The target was a DUF5071 domain-containing protein from Leisingera, possibly a single domain of the full protein. Its site combined helical residues with neighbouring loops, mixing acidic side chains and exposed tryptophans.

Target sequence: MYLDVSVAGGTWYCDCMTPSFPTPQNKFNVQAVERALNHGSPPDGETISELLEWTQDENWPVAGPVTKLLSSFGRGVAPALIEVLGGDDSTWKHALLRGLVLQLEPDTWVLVEPAVRRLAEHPTDEEVREDVNTAAQKALAQHSNLSG

The starting binder was a 125-residue nanobody: QVQLQESGGGLVQAGGSLRLSCAASGRIFSRYSMGWFRQAPGKEREFVATIGSFSGKAYYTDSVKGRFTISRDNAKNTVYLQMNSLKPDDTAVYYCAAPRRPPPRDIDPEDFDYWGQGTQVTVSS

This is the structural model for those sequences.
């Protein structure tokens, strides 16, 4: 790894000099999300997974801004999102289906759709109790209307 | 409910190592971010390290960076703190803690709902 601090032509490929991607330090730290929106390059998968953790409670001040940020990353959000949707945290799945999943661009939606369809069509008993299947059905309907 | 039990504390010479363990029992461990705090005699409880439930990302207080490593094993419902290059200033009761649902960077003890009983670490010079 080498250092290139040239101002002309940018510095994006010099990892050792690139500032860390800003992430919230607490549930009120919306300023970090604002800095992240201006960061200029998408984060790595580990950072995407960290940001996704901030969507677990819709009442946190950072949750909405983080959801908007995540929706701007395109296909890069899909692996972590699919992992949560396939996991065992039904409250988190429900929040994602009502937020981030509805905001996915078409290219990302194509990757995530199978996970959402499983929740809509073959939910577990817990997923039904937490209305995950109903939220998934609404997400499928919304994305179908956009393509129609 | 989550119940937490620390182990692995003891007396160790300066420069030595200890590995603390925190066994979680009760409801699903994998849903909780986990943290380690410590309290030295006459001091307030201070943040040491946290690890995210989903991301697995770890954060450390500056005084332990490079020396301590937090990790988790969801199959065993256990979080660990590997403590290397121990110093007398690391002498404290170490507590394992879990918040109800805050992410891994919440270092305020008041945001943690579940606490272990603590394990004593004593580093002699």
């Amino acid at each position: 790894m080498y250092l290139d601090v040239s101002v002309a032509g940018g510095t994006w490929y010099c990892d050792c000099m690139t500032p860390s991607f800003p992430t919230p330090q607490n549930k009120f730290n919306v300023q970090a999300v604002e800095r992240a929106l201006n960061h200029g390059s998408p984060p790595d998968g580990e950072t995407i997974s960290e940001l996704l953790e901030w969507t677990q409670d819709e009442n946190w001040p950072v949750a909405g801004p983080v959801t908007k940020l995540l929706s701007s990353f395109g296909r890069g959000v899909a692996p972590a999102l699919i992992e949560v949707l396939g996991g065992d945290d039904s409250t988190w799945k429900h929040a994602l289906l009502r937020g981030l999943v509805l905001q996915l661009e078409p290219d990302t939606w194509v990757l995530v759709e199978p996970a959402v369809r499983r929740l809509a069509e073959h939910p577990t008993d817990e997923e039904v109790r937490e209305d995950v299947n109903t939220a998934a059905q609404k997400a499928l309907a919304q994305h179908s209307n956009l393509s129609g | 409910q989550v119940q937490l039990q620390e182990s692995g504390g003891g007396l160790v010479q300066a420069g030595g190592s200890l590995r603390l363990s925190c066994a979680a029992s009760g409801r699903i461990f994998s849903r909780y971010s986990m943290g380690w705090f410590r309290q030295a005699p006459g001091k307030e409880r201070e943040f040491v390290a946290t690890i995210g439930s989903f991301s697995g990302k770890a954060y450390y207080t500056d005084s332990v960076k490079g020396r301590f490593t937090i990790s988790r094993d969801n199959a065993k419902n256990t979080v660990y703190l590997q403590m290397n290059s121990l110093k007398p200033d690391d002498t404290a009761v170490y507590y394992c803690a879990a918040p109800r649902r805050p992410p891994p960077r919440d270092i305020d003890p008041e945001d943690f709902d579940y606490w272990g009983q603590g394990t004593q670490v004593t580093v002699s010079s």

Numbering is sequential along each chain, rather than by an antibody scheme. All structures and binding changes were computed, not measured. Each variant was built on, and compared with, the best design so far, termed the reference.

## Variant 1

G52T+P104G+R105P altered CDR2 and CDR3. G52 had grazed target E53, P104 had packed against it, and R105 had engaged target T23 and Q25. Upon these substitutions, the complex was predicted to form more readily, and the variant became the reference. In a shifted pose, T52 hydrogen-bonded to E53, the G104 backbone bonded to target Q56, and P105 lay against target E53, W54 and W60. The added hydroxyl and the proline's fit against aromatic rings may both have helped.

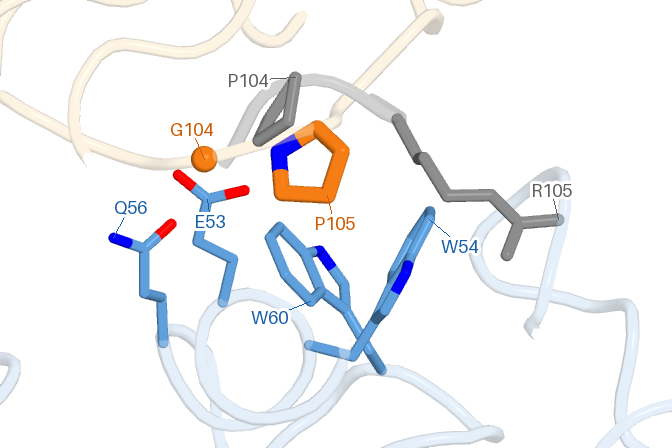
R105P and P104G beside target E53, W54, Q56 and W60, with old side chains gray (overlaid on the new pose), new ones orange and target residues blue. Each close-up shows one of several predicted models, with close polar atoms joined by dashes; only those that persist from model to model count as bonds in the text.

## Variant 2

In S55T+P102R+P105I+D106T, S55 had hydrogen-bonded to target E53, P102 had been peripheral, P105 had covered target W54 and W60, and D106 had paired with target K27. Carrying these substitutions, the binder was predicted to bind worse than the reference. T55 kept one bond to E53, but R102 and I105 only brushed the target and T106 lost contact. Weaker tryptophan packing and the missing salt bridge were plausible causes.

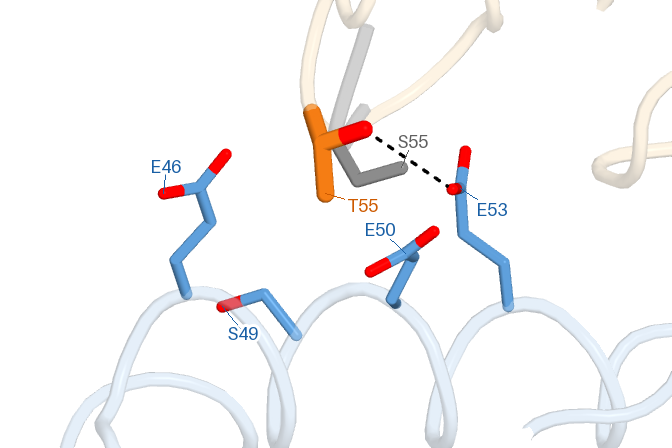
S55T with target E46, S49, E50 and E53.

## Variant 3

P102A+F112Y replaced a proline that skimmed target Q56 and D89 and a phenylalanine without steady contact. The result was a modelled decline in binding. Neither new residue engaged appreciably, but the pose moved and binder P105 left target E53 and W54, suggesting an indirect effect on CDR3.

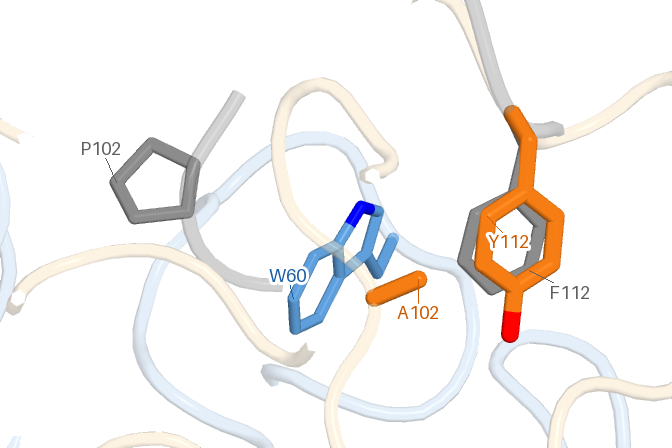
P102A and F112Y with target W60, the old binder overlaid on the new pose.

## Variant 4

Of the residues replaced in G56L+A58T+D108E, only D108 had held the target, through a salt bridge to K27. Predicted binding was down against the reference. None of the replacements made steady contact, and binder T52 and P105 stopped packing on target E53 as the pose shifted. Extra bulk in CDR2 may have disturbed the loop's seating.

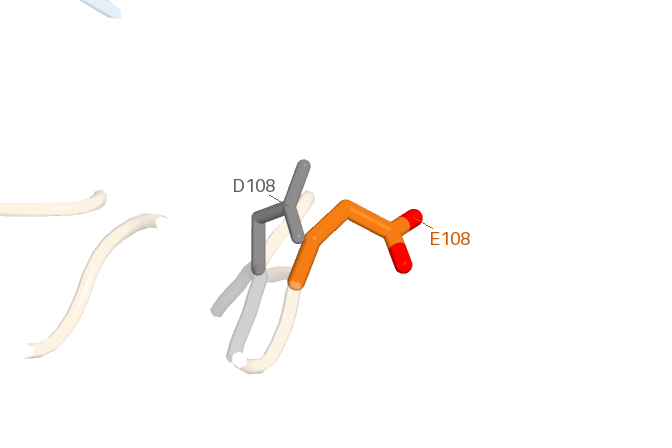
D108E, the old binder overlaid on the new pose, with no target residue close enough to draw.

## Variant 5

G56T+Y59W changed a non-contacting glycine and a tyrosine that rested on target Q25 and W54 and hydrogen-bonded to the latter. Following these substitutions, predicted binding was greatly reduced. No reliable pose emerged, so the cause remained uncertain: tryptophan lacks the tyrosine hydroxyl, while threonine may not suit a backbone shaped by glycine.

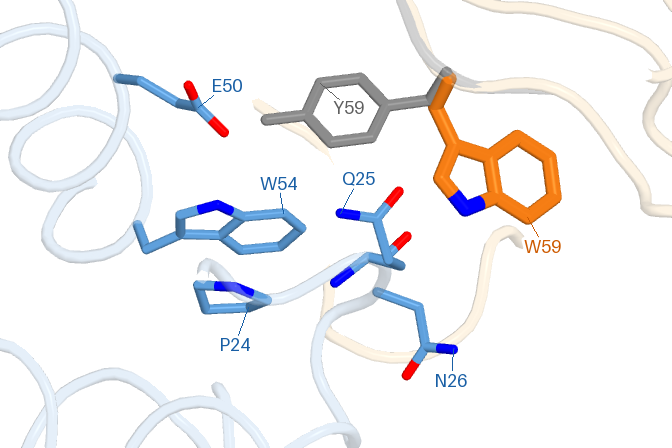
Y59W overlaid on the earlier pose, with target P24, Q25, N26, E50 and W54.

## Variant 6

P102A+P103A+I107T+D108E removed two prolines lying loosely near target Q56, the packing of I107 on target N26, and the D108 bridge to target K27. The variant showed a computed gain in affinity and became the reference. Its new residues touched the target lightly or not at all, so contacts did not explain the gain. P102A and D108E had both appeared in poorer variants, indicating that their effects depended on context or were outweighed by accompanying substitutions.

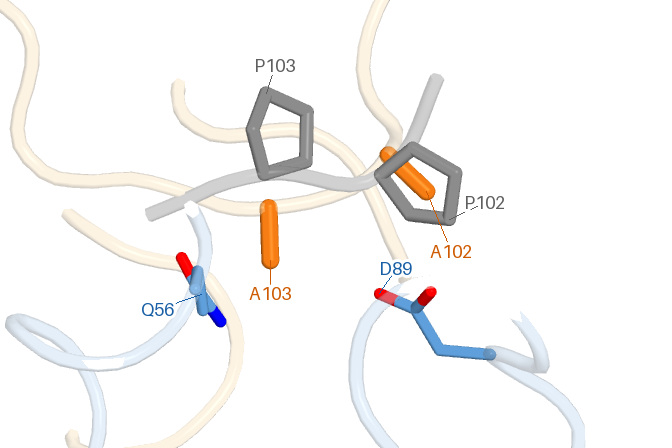
P102A and P103A with target Q56 and D89.

## Variant 7

Y59E+R101T replaced the tyrosine on target Q25 and W54 and an arginine that bonded to the target Q56 backbone and paired with target D57. The complex was predicted to form far less readily. Both positions lost contact and the pose shifted. Besides removing aromatic packing, the pair made the binder more negative, probably a poor match for this acidic surface.

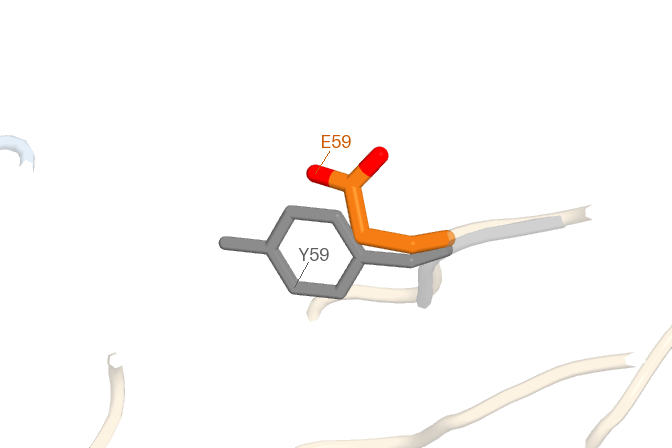
Y59E, the old binder overlaid on the new pose, with no target residue close enough to draw.

## Variant 8

R31Y+Y59I+R101Q+D106T altered the same two positions, along with R31, which paired with target D88, and the by now non-contacting D106. This binder was expected to bind worse than the reference. In a changed pose, Y31 packed against target D89 and W92, I59 and Q101 disengaged, and T106 only skimmed the surface. The new packing apparently could not offset the lost salt bridges and Y59 contacts.

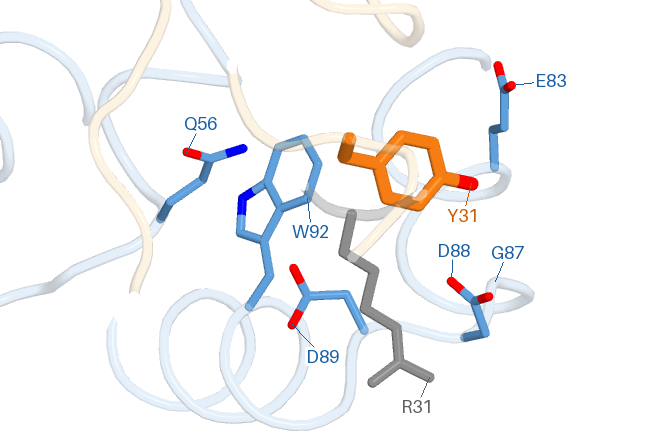
R31Y with target Q56, E83, G87, D88, D89 and W92, the old binder overlaid on the new pose.

## Variant 9

T52Y+F54R+S55Y+P105M changed four residues that all contacted target E53; F54 also nestled among target S49, A80, E83, V84 and W92. A steep decline in binding was predicted, and the binder could not be placed with confidence. Arginine probably suited the largely hydrophobic F54 pocket poorly, and the tyrosines may have crowded E53.

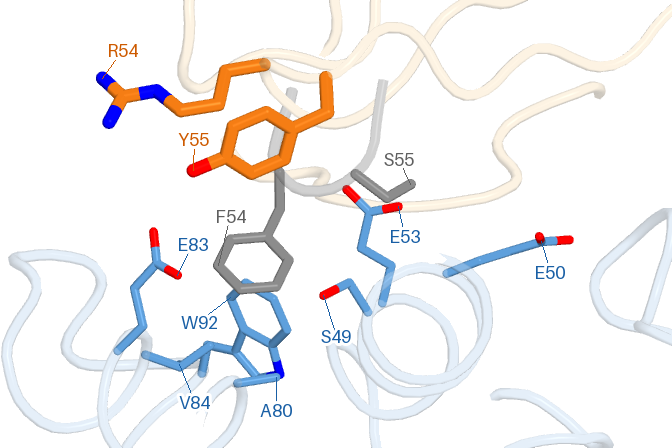
F54R and S55Y overlaid on the earlier pose, with target S49, E50, E53, A80, E83, V84 and W92.

## Variant 10

I28T+P99V altered CDR1 and CDR3 residues that had no steady target contact. Modelled binding was up, and the variant became the reference. Neither replacement engaged the target, but binder R101 gained target W60 and a salt bridge to D89, while binder A102 replaced P105 against target W54. Removing the proline may have let CDR3 resettle, although the substitutions were not tested separately.

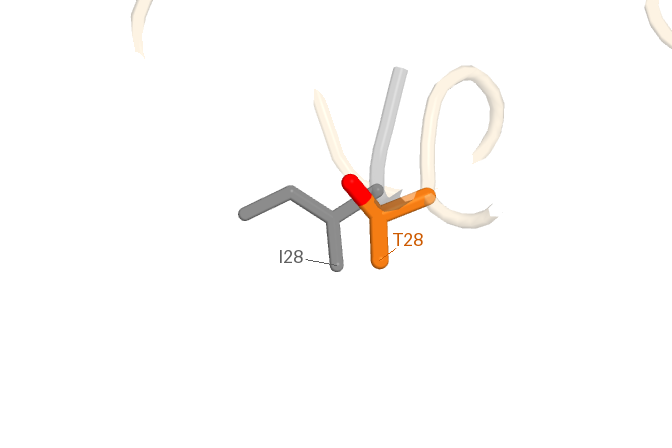
I28T, with no target residue close enough to draw.

## Variant 11

S53T+S55L+G104S enlarged two serines that hydrogen-bonded to target E53 and a glycine lying lightly against target Q25 and W54. Predicted binding was sharply reduced, with no dependable pose. Leucine could not supply the S55 hydroxyl, and added bulk may have obstructed the close approach of either loop.

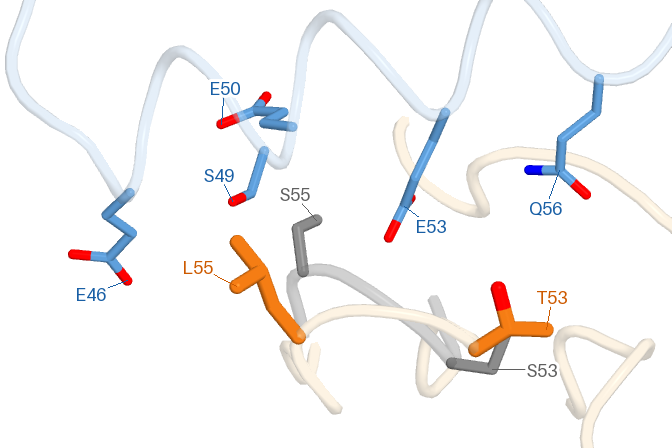
S55L and S53T with target E46, S49, E50, E53 and Q56.

## Variant 12

In S33A+R100Y+D106V, S33 had made no steady contact, R100 had paired with target D88, and D106 had come to rest on target N26 and F28. Computed affinity was essentially unchanged, and the reference was retained. All three replacements lacked steady contact, while binder A103 gained packing on target E53 and W54. The lost interactions appeared dispensable or compensated.

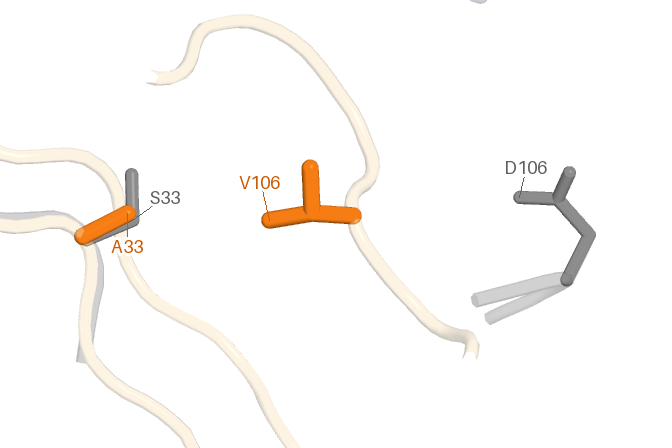
D106V and S33A, the old binder overlaid on the new pose, with no target residue close enough to draw.

## Variant 13

A58T+F112Y combined two previously tried substitutions at positions without steady target contact. The complex was predicted to form much less readily. Both positions stayed out of contact, yet binder T52, Y59 and R101 lost packing on target E53, Q25 and Q56, respectively. Every variant with either substitution had fared worse, hinting that these residues supported the loops.

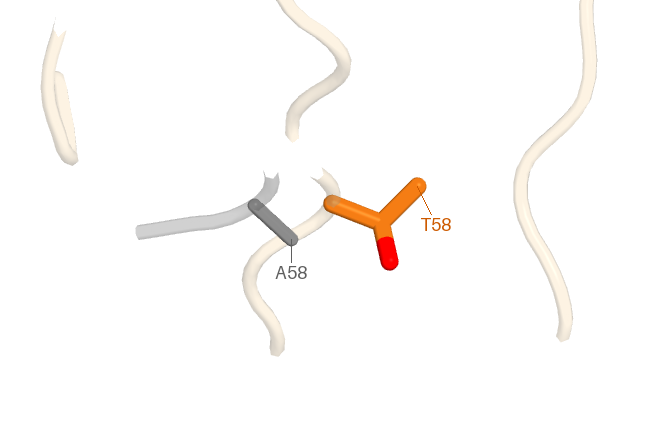
A58T, with no target residue close enough to draw.

## Variant 14

Y59Q+R101Y+G104H replaced the tyrosine bonded to target W54, the arginine spanning target Q56, W60 and D89, and the glycine near target Q25. The binder was predicted to bind far worse than the reference. Q59 disengaged, Y101 kept only Q56, and H104 packed on W54. That new contact seemingly could not replace the tyrosine's interactions and the arginine's charge.

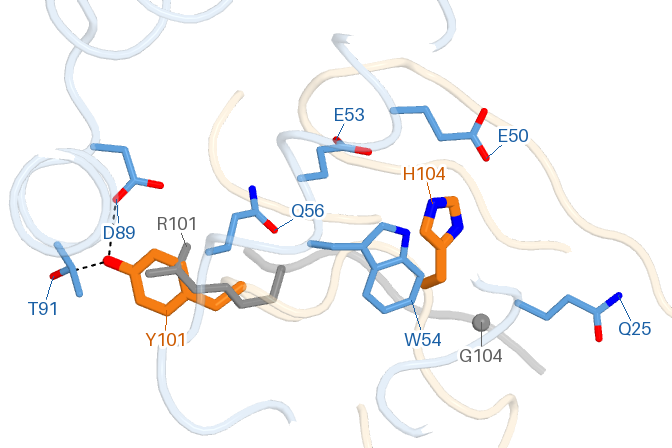
R101Y and G104H with target Q25, E50, E53, W54, Q56, D89 and T91.

## Variant 15

R101Q+A103G+G104N again removed the arginine paired with target D89, together with two small residues that grazed target W54. The modelled outcome was a large decline in binding, and no credible pose was found. Loss of the positive charge was consistent with the other R101 variants, although altered loop flexibility may have contributed.

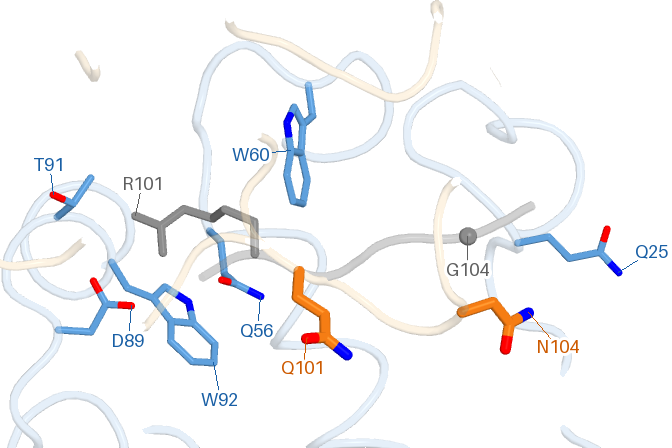
R101Q and G104N with target Q25, Q56, W60, D89, T91 and W92.

## The resulting design

Variant 10 was the best overall, carrying I28T+G52T+P99V+P102A+P103A+P104G+R105P+I107T+D108E. It was predicted to bind far better than the starting nanobody, through a confidently modelled interface.

Final sequence: QVQLQESGGGLVQAGGSLRLSCAASGRTFSRYSMGWFRQAPGKEREFVATITSFSGKAYYTDSVKGRFTISRDNAKNTVYLQMNSLKPDDTAVYYCAAVRRAAGPDTEPEDFDYWGQGTQVTVSS

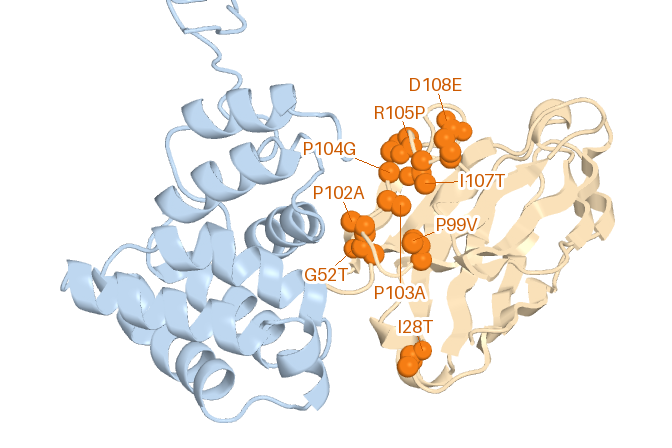
The final complex, with the target pale blue, the binder pale orange and side chains differing from the start as orange spheres.

The predictions favored a CDR2 with small polar residues, T52, S53 and S55, hydrogen-bonding to target E53 through hydroxyls or backbone. Beside them, aromatic F54 filled the pocket around target A80, V84 and W92, and Y59 met target Q25 and W54. Binder R101 supplied a positive charge to target D89, while R31 and R100 paired with target D88, although those two bridges seemed less essential. CDR3 was favored with small residues at 102–104, and without prolines at 99 and 102–104.

The predictions argued against replacing binder Y59 or R101, enlarging S55, G56 or G104 in the final design, or introducing A58T or F112Y. Because substitutions always came in groups, these preferences remained inferences about individual positions.